Minibinder variants against ribonuclease VapC

The target is ribonuclease VapC from Actinomycetes.

Target sequence: MIYLLDTSGLVRLLRDPKLQSAWHDAIDAGAIASCYVQRTEFLYNARNRREYDEIAEMFSDLYPDAAVPKNAGRWVSAVQHRMAQAGEHRRASAVHLVIAATAAHHGLTVLHDDADYSTVARHASDLNEHNIHDVV

Starting binder: QPGEIRRGNILGARAYHEAMRIGLSVEKGEEILEMLFAIEDDEEPTRAYEEVMEELAEEYERRQAAQ

Computed backbone of the complex, before any changes:
């Protein structure tokens, strides 16, 4: 695993066929993980049981699980506090910070289309982030 | 926005990666993806997806038989 998926990056993959094909090798290799907090956030949008099951199966097939660490709250609180000292704590939601904590714990890079992750990374030297449009 | 994602988008992503896994060209995989991405929720995306997956299974068997 190399990357941890954010919902903003997933939305881009699912709306842009060329972007999907550009990241294909990474997806096929199991290099893009997801964590349960992001999956729960995304699954909330399912309009019925069939959509829910289709989305859940997509995650199971394409995006291997990365466990949210038990001590994520310590990392989240410390980073949010540093952001507040810079007047920036409102730039990251609780979900953003838990995803960032999970990525930092596993040494994964957050894969996103949300500039707020660059704001978080300015306050967390152990966080790497990559905009999904910058295809590697 | 997650709420703008249609069932054809989800099913298209799953079919695309199966097509690539069995060795179809990027061009064929993108054709499958674009076709499924274009299907509206009321146009039976489940049936279209199942037909694609059946065709992929048959193609895989043909490739295995040719080895």
């Amino acid at each position: 695993m190399i990357y941890l998926l954010d919902t903003s990056g997933l939305v881009r993959l699912l709306r842009d066929p060329k972007l999907q094909s550009a990241w294909h090798d990474a997806i096929d290799a199991g290099a893009i993980a997801s964590c349960y907090v992001q999956r729960t956030e995304f699954l909330y949008n399912a309009r019925n049981r069939r959509e829910y099951d289709e989305i859940a199966e997509m995650f199971s097939d394409l995006y291997p699980d990365a466990a949210v660490p038990k001590n994520a709250g310590r990392w989240v609180s410390a980073v949010q506090h540093r952001m507040a000292q810079a007047g920036e704590h409102r730039r990251a939601s609780a979900v953003h910070l838990v995803i960032a904590a999970t990525a930092a714990h596993h040494g994964l890079t957050v894969l996103h289309d949300d500039a707020d992750y660059s704001t978080v990374a300015r306050h967390a030297s152990d966080l790497n982030e990559h905009n999904i449009h910058d295809v590697v | 926005q997650p709420g703008e994602i249609r069932r054809g988008n989800i099913l298209g992503a799953r079919a695309y990666h199966e097509a690539m896994r069995i060795g179809l060209s990027v061009e064929k995989g993108e054709e499958i993806l674009e076709m499924l991405f274009a299907i509206e929720d009321d146009e039976e995306p489940t049936r279209a997806y199942e037909e694609v997956m059946e065709e992929l299974a048959e193609e895989y068997e043909r490739r295995q038989a040719a080895q």

All structures and binding changes are computed from predicted interfaces rather than measured.

1. I10R replaces an isoleucine in binder helix 1 that rests against target L14, F42, E54, I55 and M58. If it is introduced, the target is predicted to find the binder a far looser partner. The arginine forms salt bridges with target E51 and E54 but leaves L14, F42 and M58, suggesting that charge pairing cannot replace this hydrophobic packing. The starting binder remains the template, the best design so far.

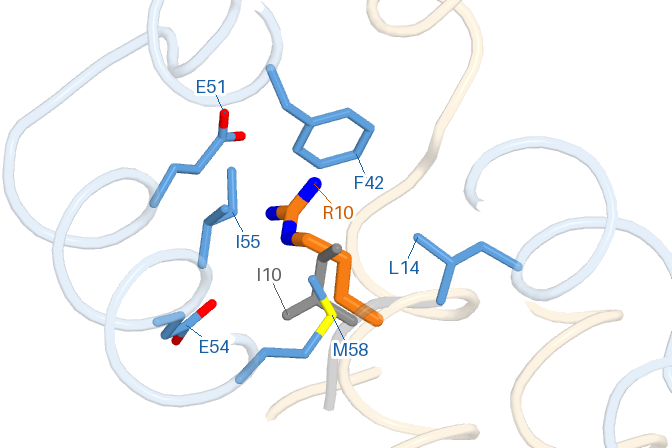
I10R with target L14, F42, E51, E54, I55 and M58 in blue, the old side chain in gray and the new one in orange. These views use one predicted model apiece and draw its polar contacts as dashes; the text goes by what most predictions agree on, which may be fewer bonds.

2. R6Y alters a binder loop residue that only grazes target R47. The change seems to do essentially nothing to predicted binding and is not kept. The tyrosine finds no stable contact, so this side chain probably contributes little.

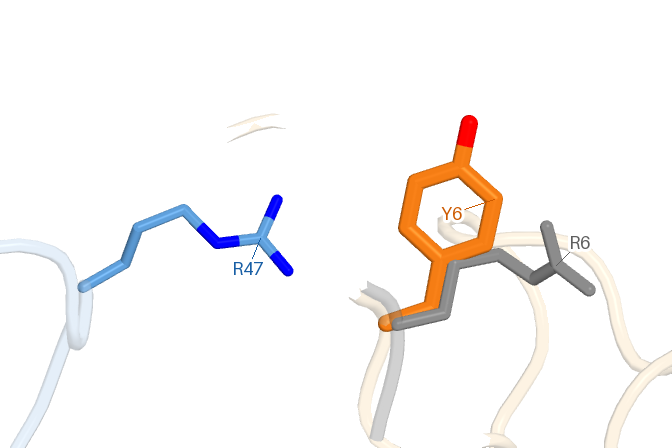
R6Y beside target R47.

3. L33M changes a leucine in binder helix 2 that contacts target P17 and Q20. It strengthens the modelled interaction, and this design becomes the template. Methionine keeps the same partners, while binder E30 gains contact with target K18 and the binder G3 backbone hydrogen-bonds to target R47. The flexible side chain may let the surfaces settle together.

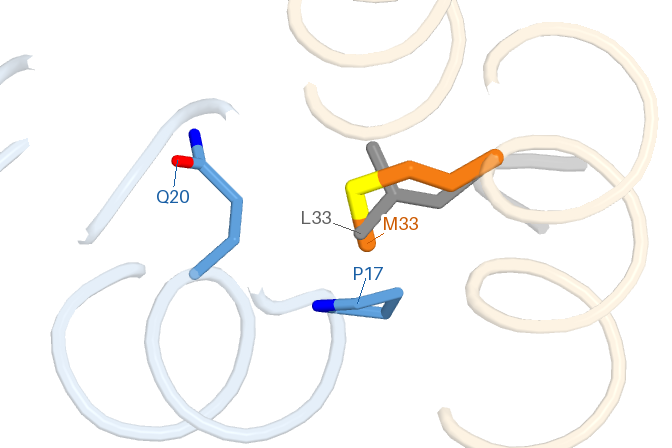
L33M with target P17 and Q20.

4. Y16Q replaces a tyrosine in binder helix 1 lying against target S21 and H24. Should the binder carry it, affinity is predicted to rise, so it joins the template. Glutamine contacts target P17 and Q20 and hydrogen-bonds to S21 and the P17 backbone. Binder A13, R14 and H17 also gain hydrogen bonds, suggesting that a slimmer polar residue seats the helix better.

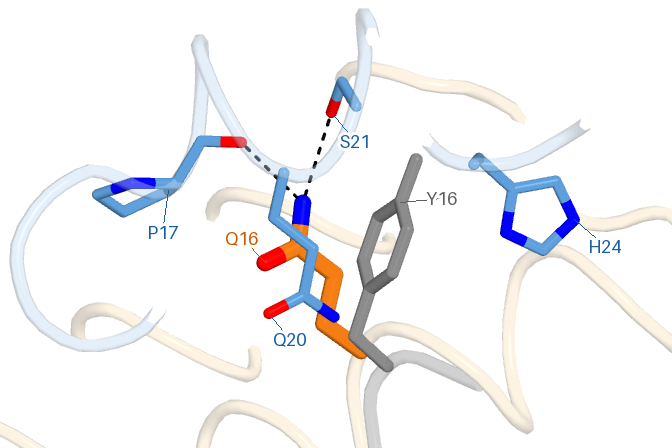
Y16Q with target P17, Q20, S21 and H24.

5. F37Q replaces a phenylalanine in binder helix 2 that sits on target P17. With this mutation, affinity is expected to decrease sharply, and the template stands. The variant cannot be placed reliably on the target, possibly because a polar amide is a poor partner for the nonpolar proline ring.

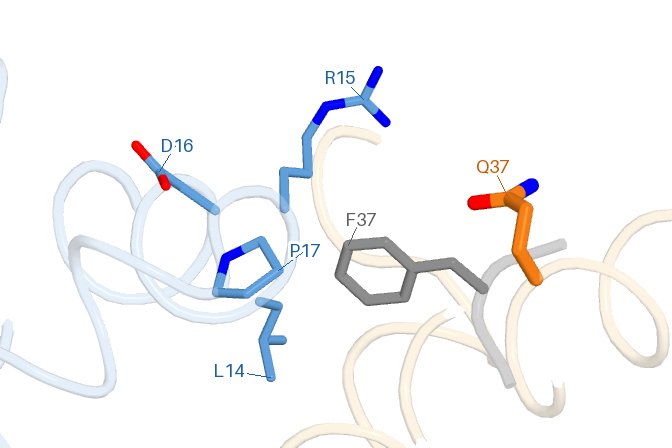
F37Q overlaid on the template's pose, with target L14, R15, D16 and P17.

6. N9D changes an asparagine in binder helix 1 that touches target L14 and hydrogen-bonds to its backbone. The prediction: a far worse binder, which is discarded. No dependable binding arrangement emerges. Aspartate is similar in size but charged and without the amide's hydrogen-bond donor, which the target backbone probably needs.

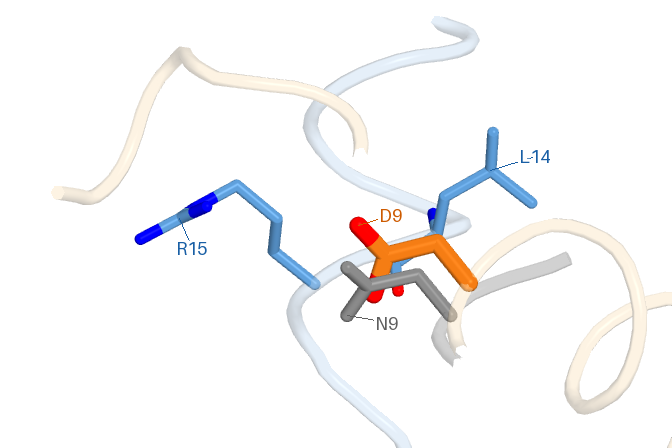
N9D overlaid on the template's pose, with target L14 and R15.

7. T46A shortens a residue in binder helix 3 that just reaches target R50 and E54. If it is built in, the target is expected to find an essentially unchanged partner, and the template is retained. Alanine is equally peripheral, which likely explains the tolerance.

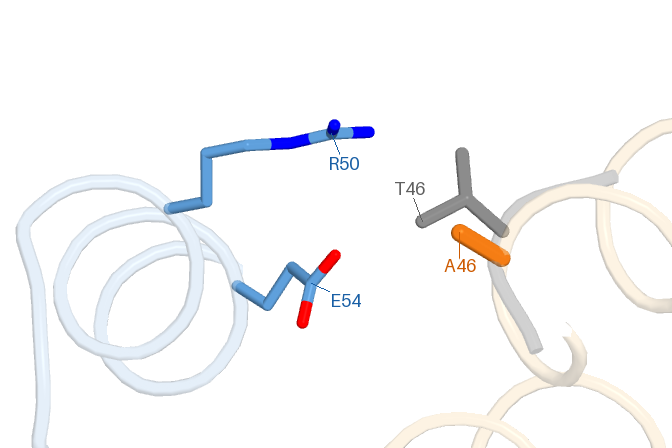
T46A near target R50 and E54.

8. E4Y replaces a binder loop glutamate in marginal contact with target R15. The change appears to make little difference to computed binding and is left out. A backbone hydrogen bond to target R15 forms, and binder H17 meets target I27, without evident benefit.

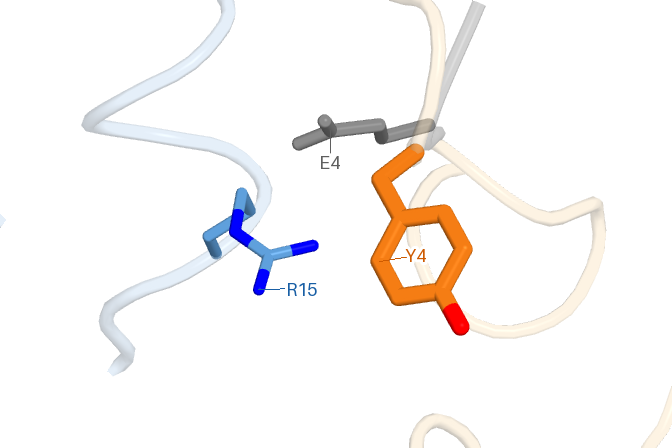
E4Y beside target R15.

9. F37L exchanges the binder's aromatic ring on target P17 for a branched aliphatic group. It leaves the predicted interaction about as it was, and the template keeps F37. Leucine still covers target P17, suggesting that this contact does not require aromaticity.

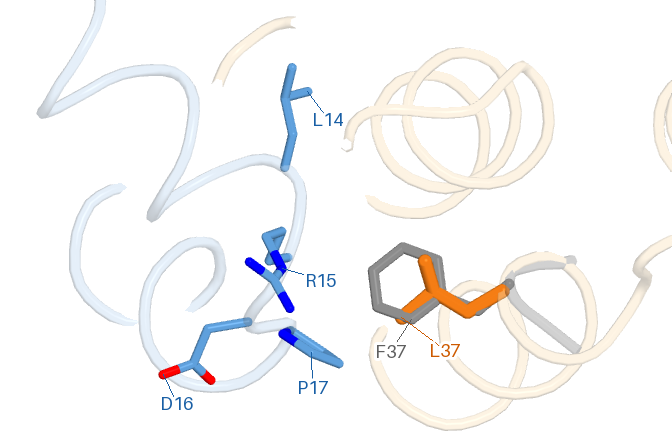
F37L with target L14, R15, D16 and P17.

10. N9W puts tryptophan in place of the binder asparagine bonded to the target L14 backbone. Should the binder carry it, modelled affinity falls steeply, so N9 stays. Tryptophan lies against target R15 instead, and the binder's N-terminal loop loses contacts with target T7, V11 and F42. As with aspartate, losing the backbone hydrogen bond is a likely cause, here compounded by bulk.

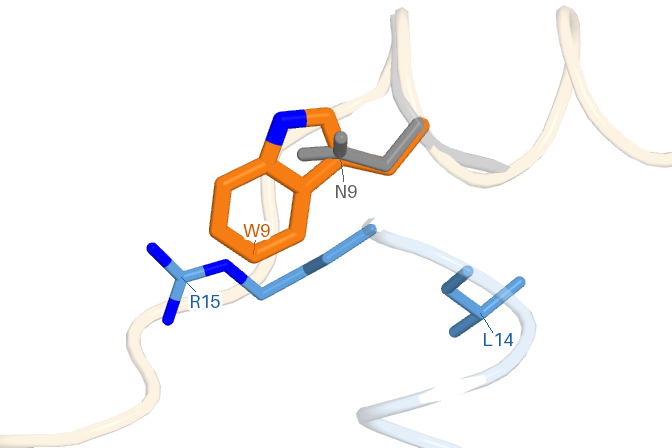
N9W with target L14 and R15.

11. G3E adds a side chain to a binder loop glycine that skims target N45 and R47. In that event, predicted affinity decreases greatly, and the design is set aside. Glutamate forms a salt bridge with target R47, but binder P2 and I5 both lose target F42. Glycine may permit a loop shape that this packing requires.

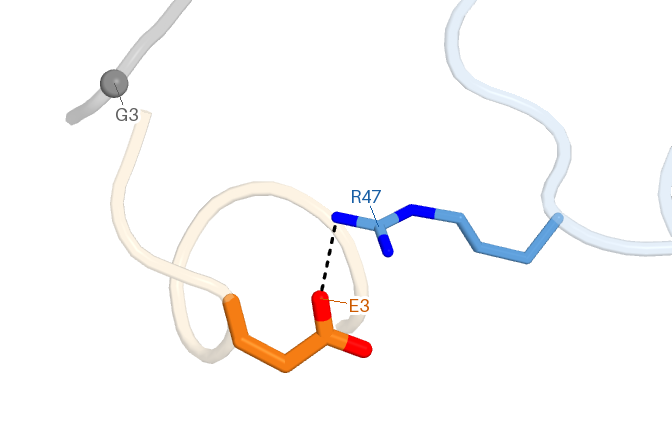
G3E beside target R47, with the template overlaid on the new pose.

12. I5E changes a binder loop isoleucine that contacts target V11, L14, R15 and F42 and makes a backbone hydrogen bond to R47. The computed result: a worse binder, not carried forward. Glutamate retains these partners and pairs with the charge of target R15, while binder P2 loses target F42. Placing a carboxylate among hydrophobic residues probably costs more than the salt bridge returns.

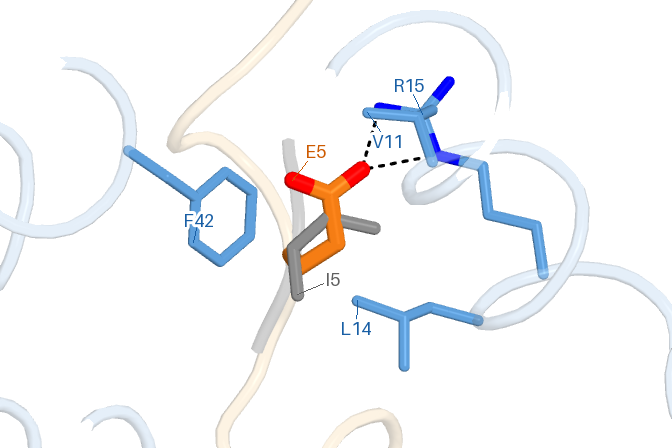
I5E with target V11, L14, R15 and F42.

13. R21M replaces an arginine in binder helix 1 that lightly brushes target H24 and D28. If it is introduced, the target is predicted to find a looser partner, so the template keeps R21. Methionine also makes little contact, but binder H17 switches its hydrogen bond from target D28 to H24. The arginine's charge may help by attracting nearby acidic target residues.

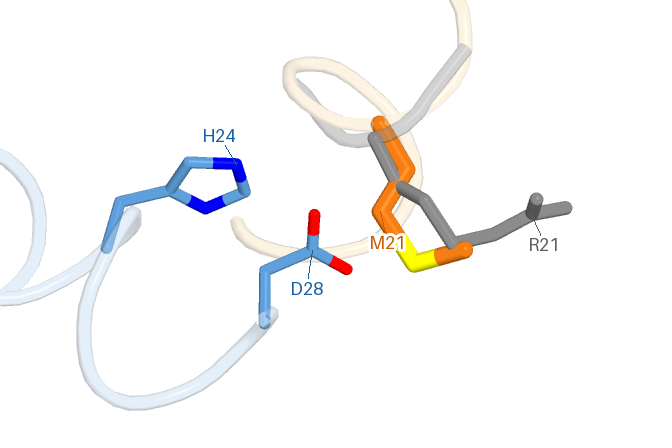
R21M near target H24 and D28.

14. A13N enlarges a residue in binder helix 1 that has a backbone hydrogen bond to target Q20. The change seems neutral for predicted binding and is not adopted. Asparagine touches target L14 and hydrogen-bonds to Q20 and the L13 backbone, but binder R14 loses its salt bridge with target E57. Gains and losses may cancel.

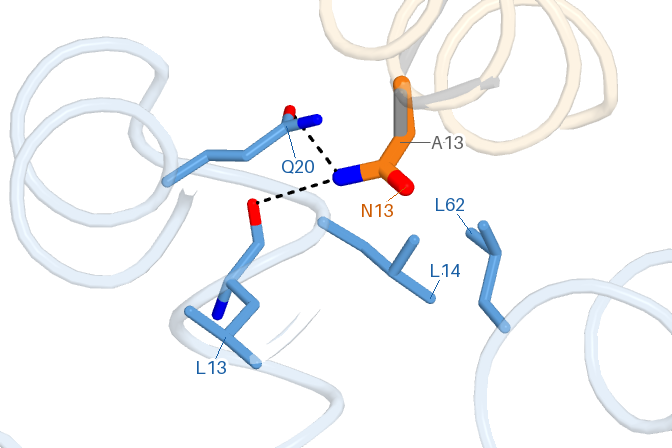
A13N with target L13, L14, Q20 and L62.

15. E30A changes a glutamate in binder helix 2 that contacts target P17, forms a salt bridge with K18 and hydrogen-bonds to S21. It greatly weakens the modelled interaction and is rejected. Alanine scarcely reaches the target, and the binder shifts, rearranging the contacts of its N-terminal loop. The glutamate's polar bonds probably help fix the overall orientation.

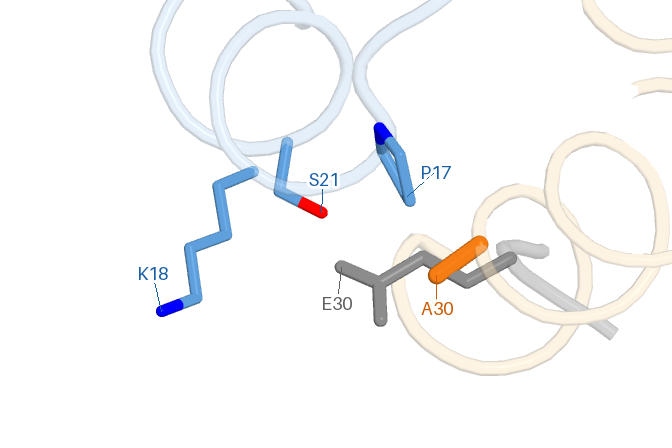
E30A with target P17, K18 and S21.

16. R21E reverses the charge of the binder arginine at the fringe of target H24 and D28. Should the binder carry it, affinity is expected to fall substantially, and the template is unchanged. Glutamate sits close to target D61, and binder helix 1 loses contacts with target Q20, R50 and E54. Electrostatics would fit both substitutions here, since removing the positive charge hurts and reversing it hurts more.

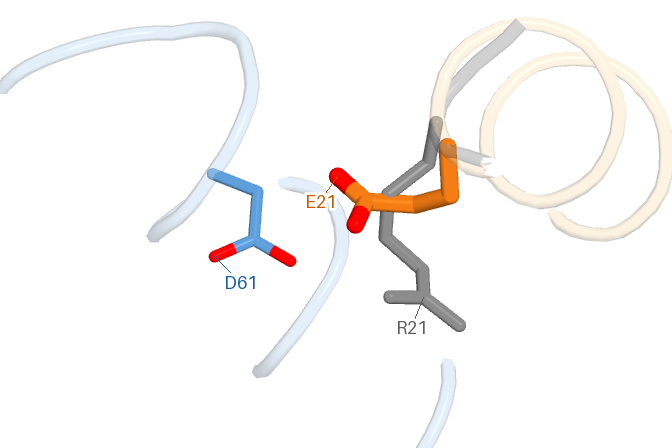
R21E near target D61, with the template overlaid on the new pose.

17. F37M substitutes methionine for the binder phenylalanine on target P17. With this mutation, affinity is predicted to increase, and the design becomes the template. Methionine contacts target R15 as well as P17, although binder E34 loses touch with P17. Given the glutamine and leucine results, the site appears to need a nonpolar side chain and to favor one with flexible reach.

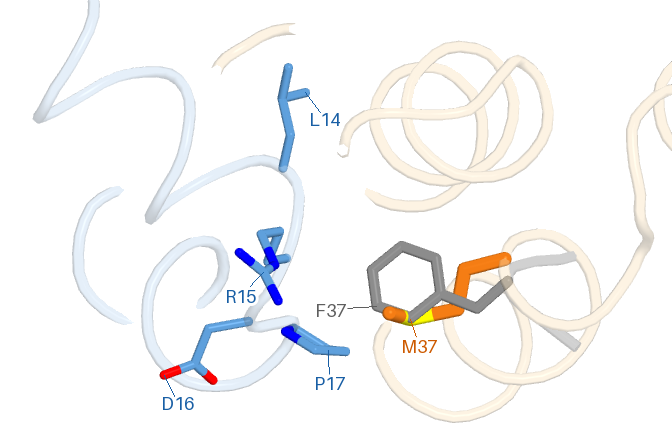
F37M with target L14, R15, D16 and P17.

18. P2S replaces a binder loop proline resting on target F42 and N45. The prediction: no appreciable change in binding, so P2 is retained. Serine has no persistent target contact, and binder I5 loses target F42 while binder R14 gains packing against target E57. These contacts do not readily explain the tolerance.

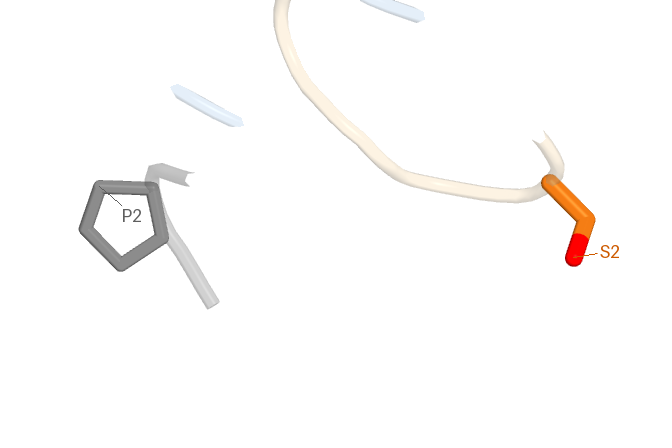
P2S with the template overlaid on the new pose and no target residue close enough to draw.

The best design overall carries Y16Q+L33M+F37M. It is predicted to bind far better than the starting binder, and its interface is modelled with confidence.

Final binder: QPGEIRRGNILGARAQHEAMRIGLSVEKGEEIMEMLMAIEDDEEPTRAYEEVMEELAEEYERRQAAQ

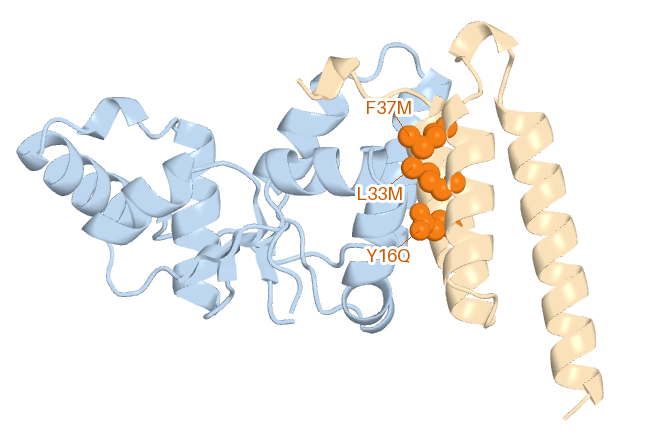
The final complex, with the target in pale blue, the binder in pale orange and the Y16Q+L33M+F37M side chains as orange spheres.

For this target, the predictions favor a binder with hydrophobic side chains at positions 5 and 10, which together cover target V11, L14, F42, I55 and M58. Around target P17 they favor flexible nonpolar residues, with methionine the best of those tried at binder positions 33 and 37. The preferred polar groups are specific: binder N9 for the target L14 backbone, binder Q16 for target S21 and the P17 backbone, and binder E30 for target K18 and S21. Glycine at binder position 3 and a positive charge at position 21 are also favored, despite little direct contact.

The changes to avoid are charge in the hydrophobic patch, a polar residue at binder position 37, an acid at 3 or 21, and loss of the hydrogen-bonding groups at 9 and 30. A new salt bridge alone is a poor guide, since I10R, G3E and I5E all add charge pairing yet lower predicted affinity. Binder positions 2, 4, 6, 13 and 46 tolerate the single substitution tried at each, without a predicted gain.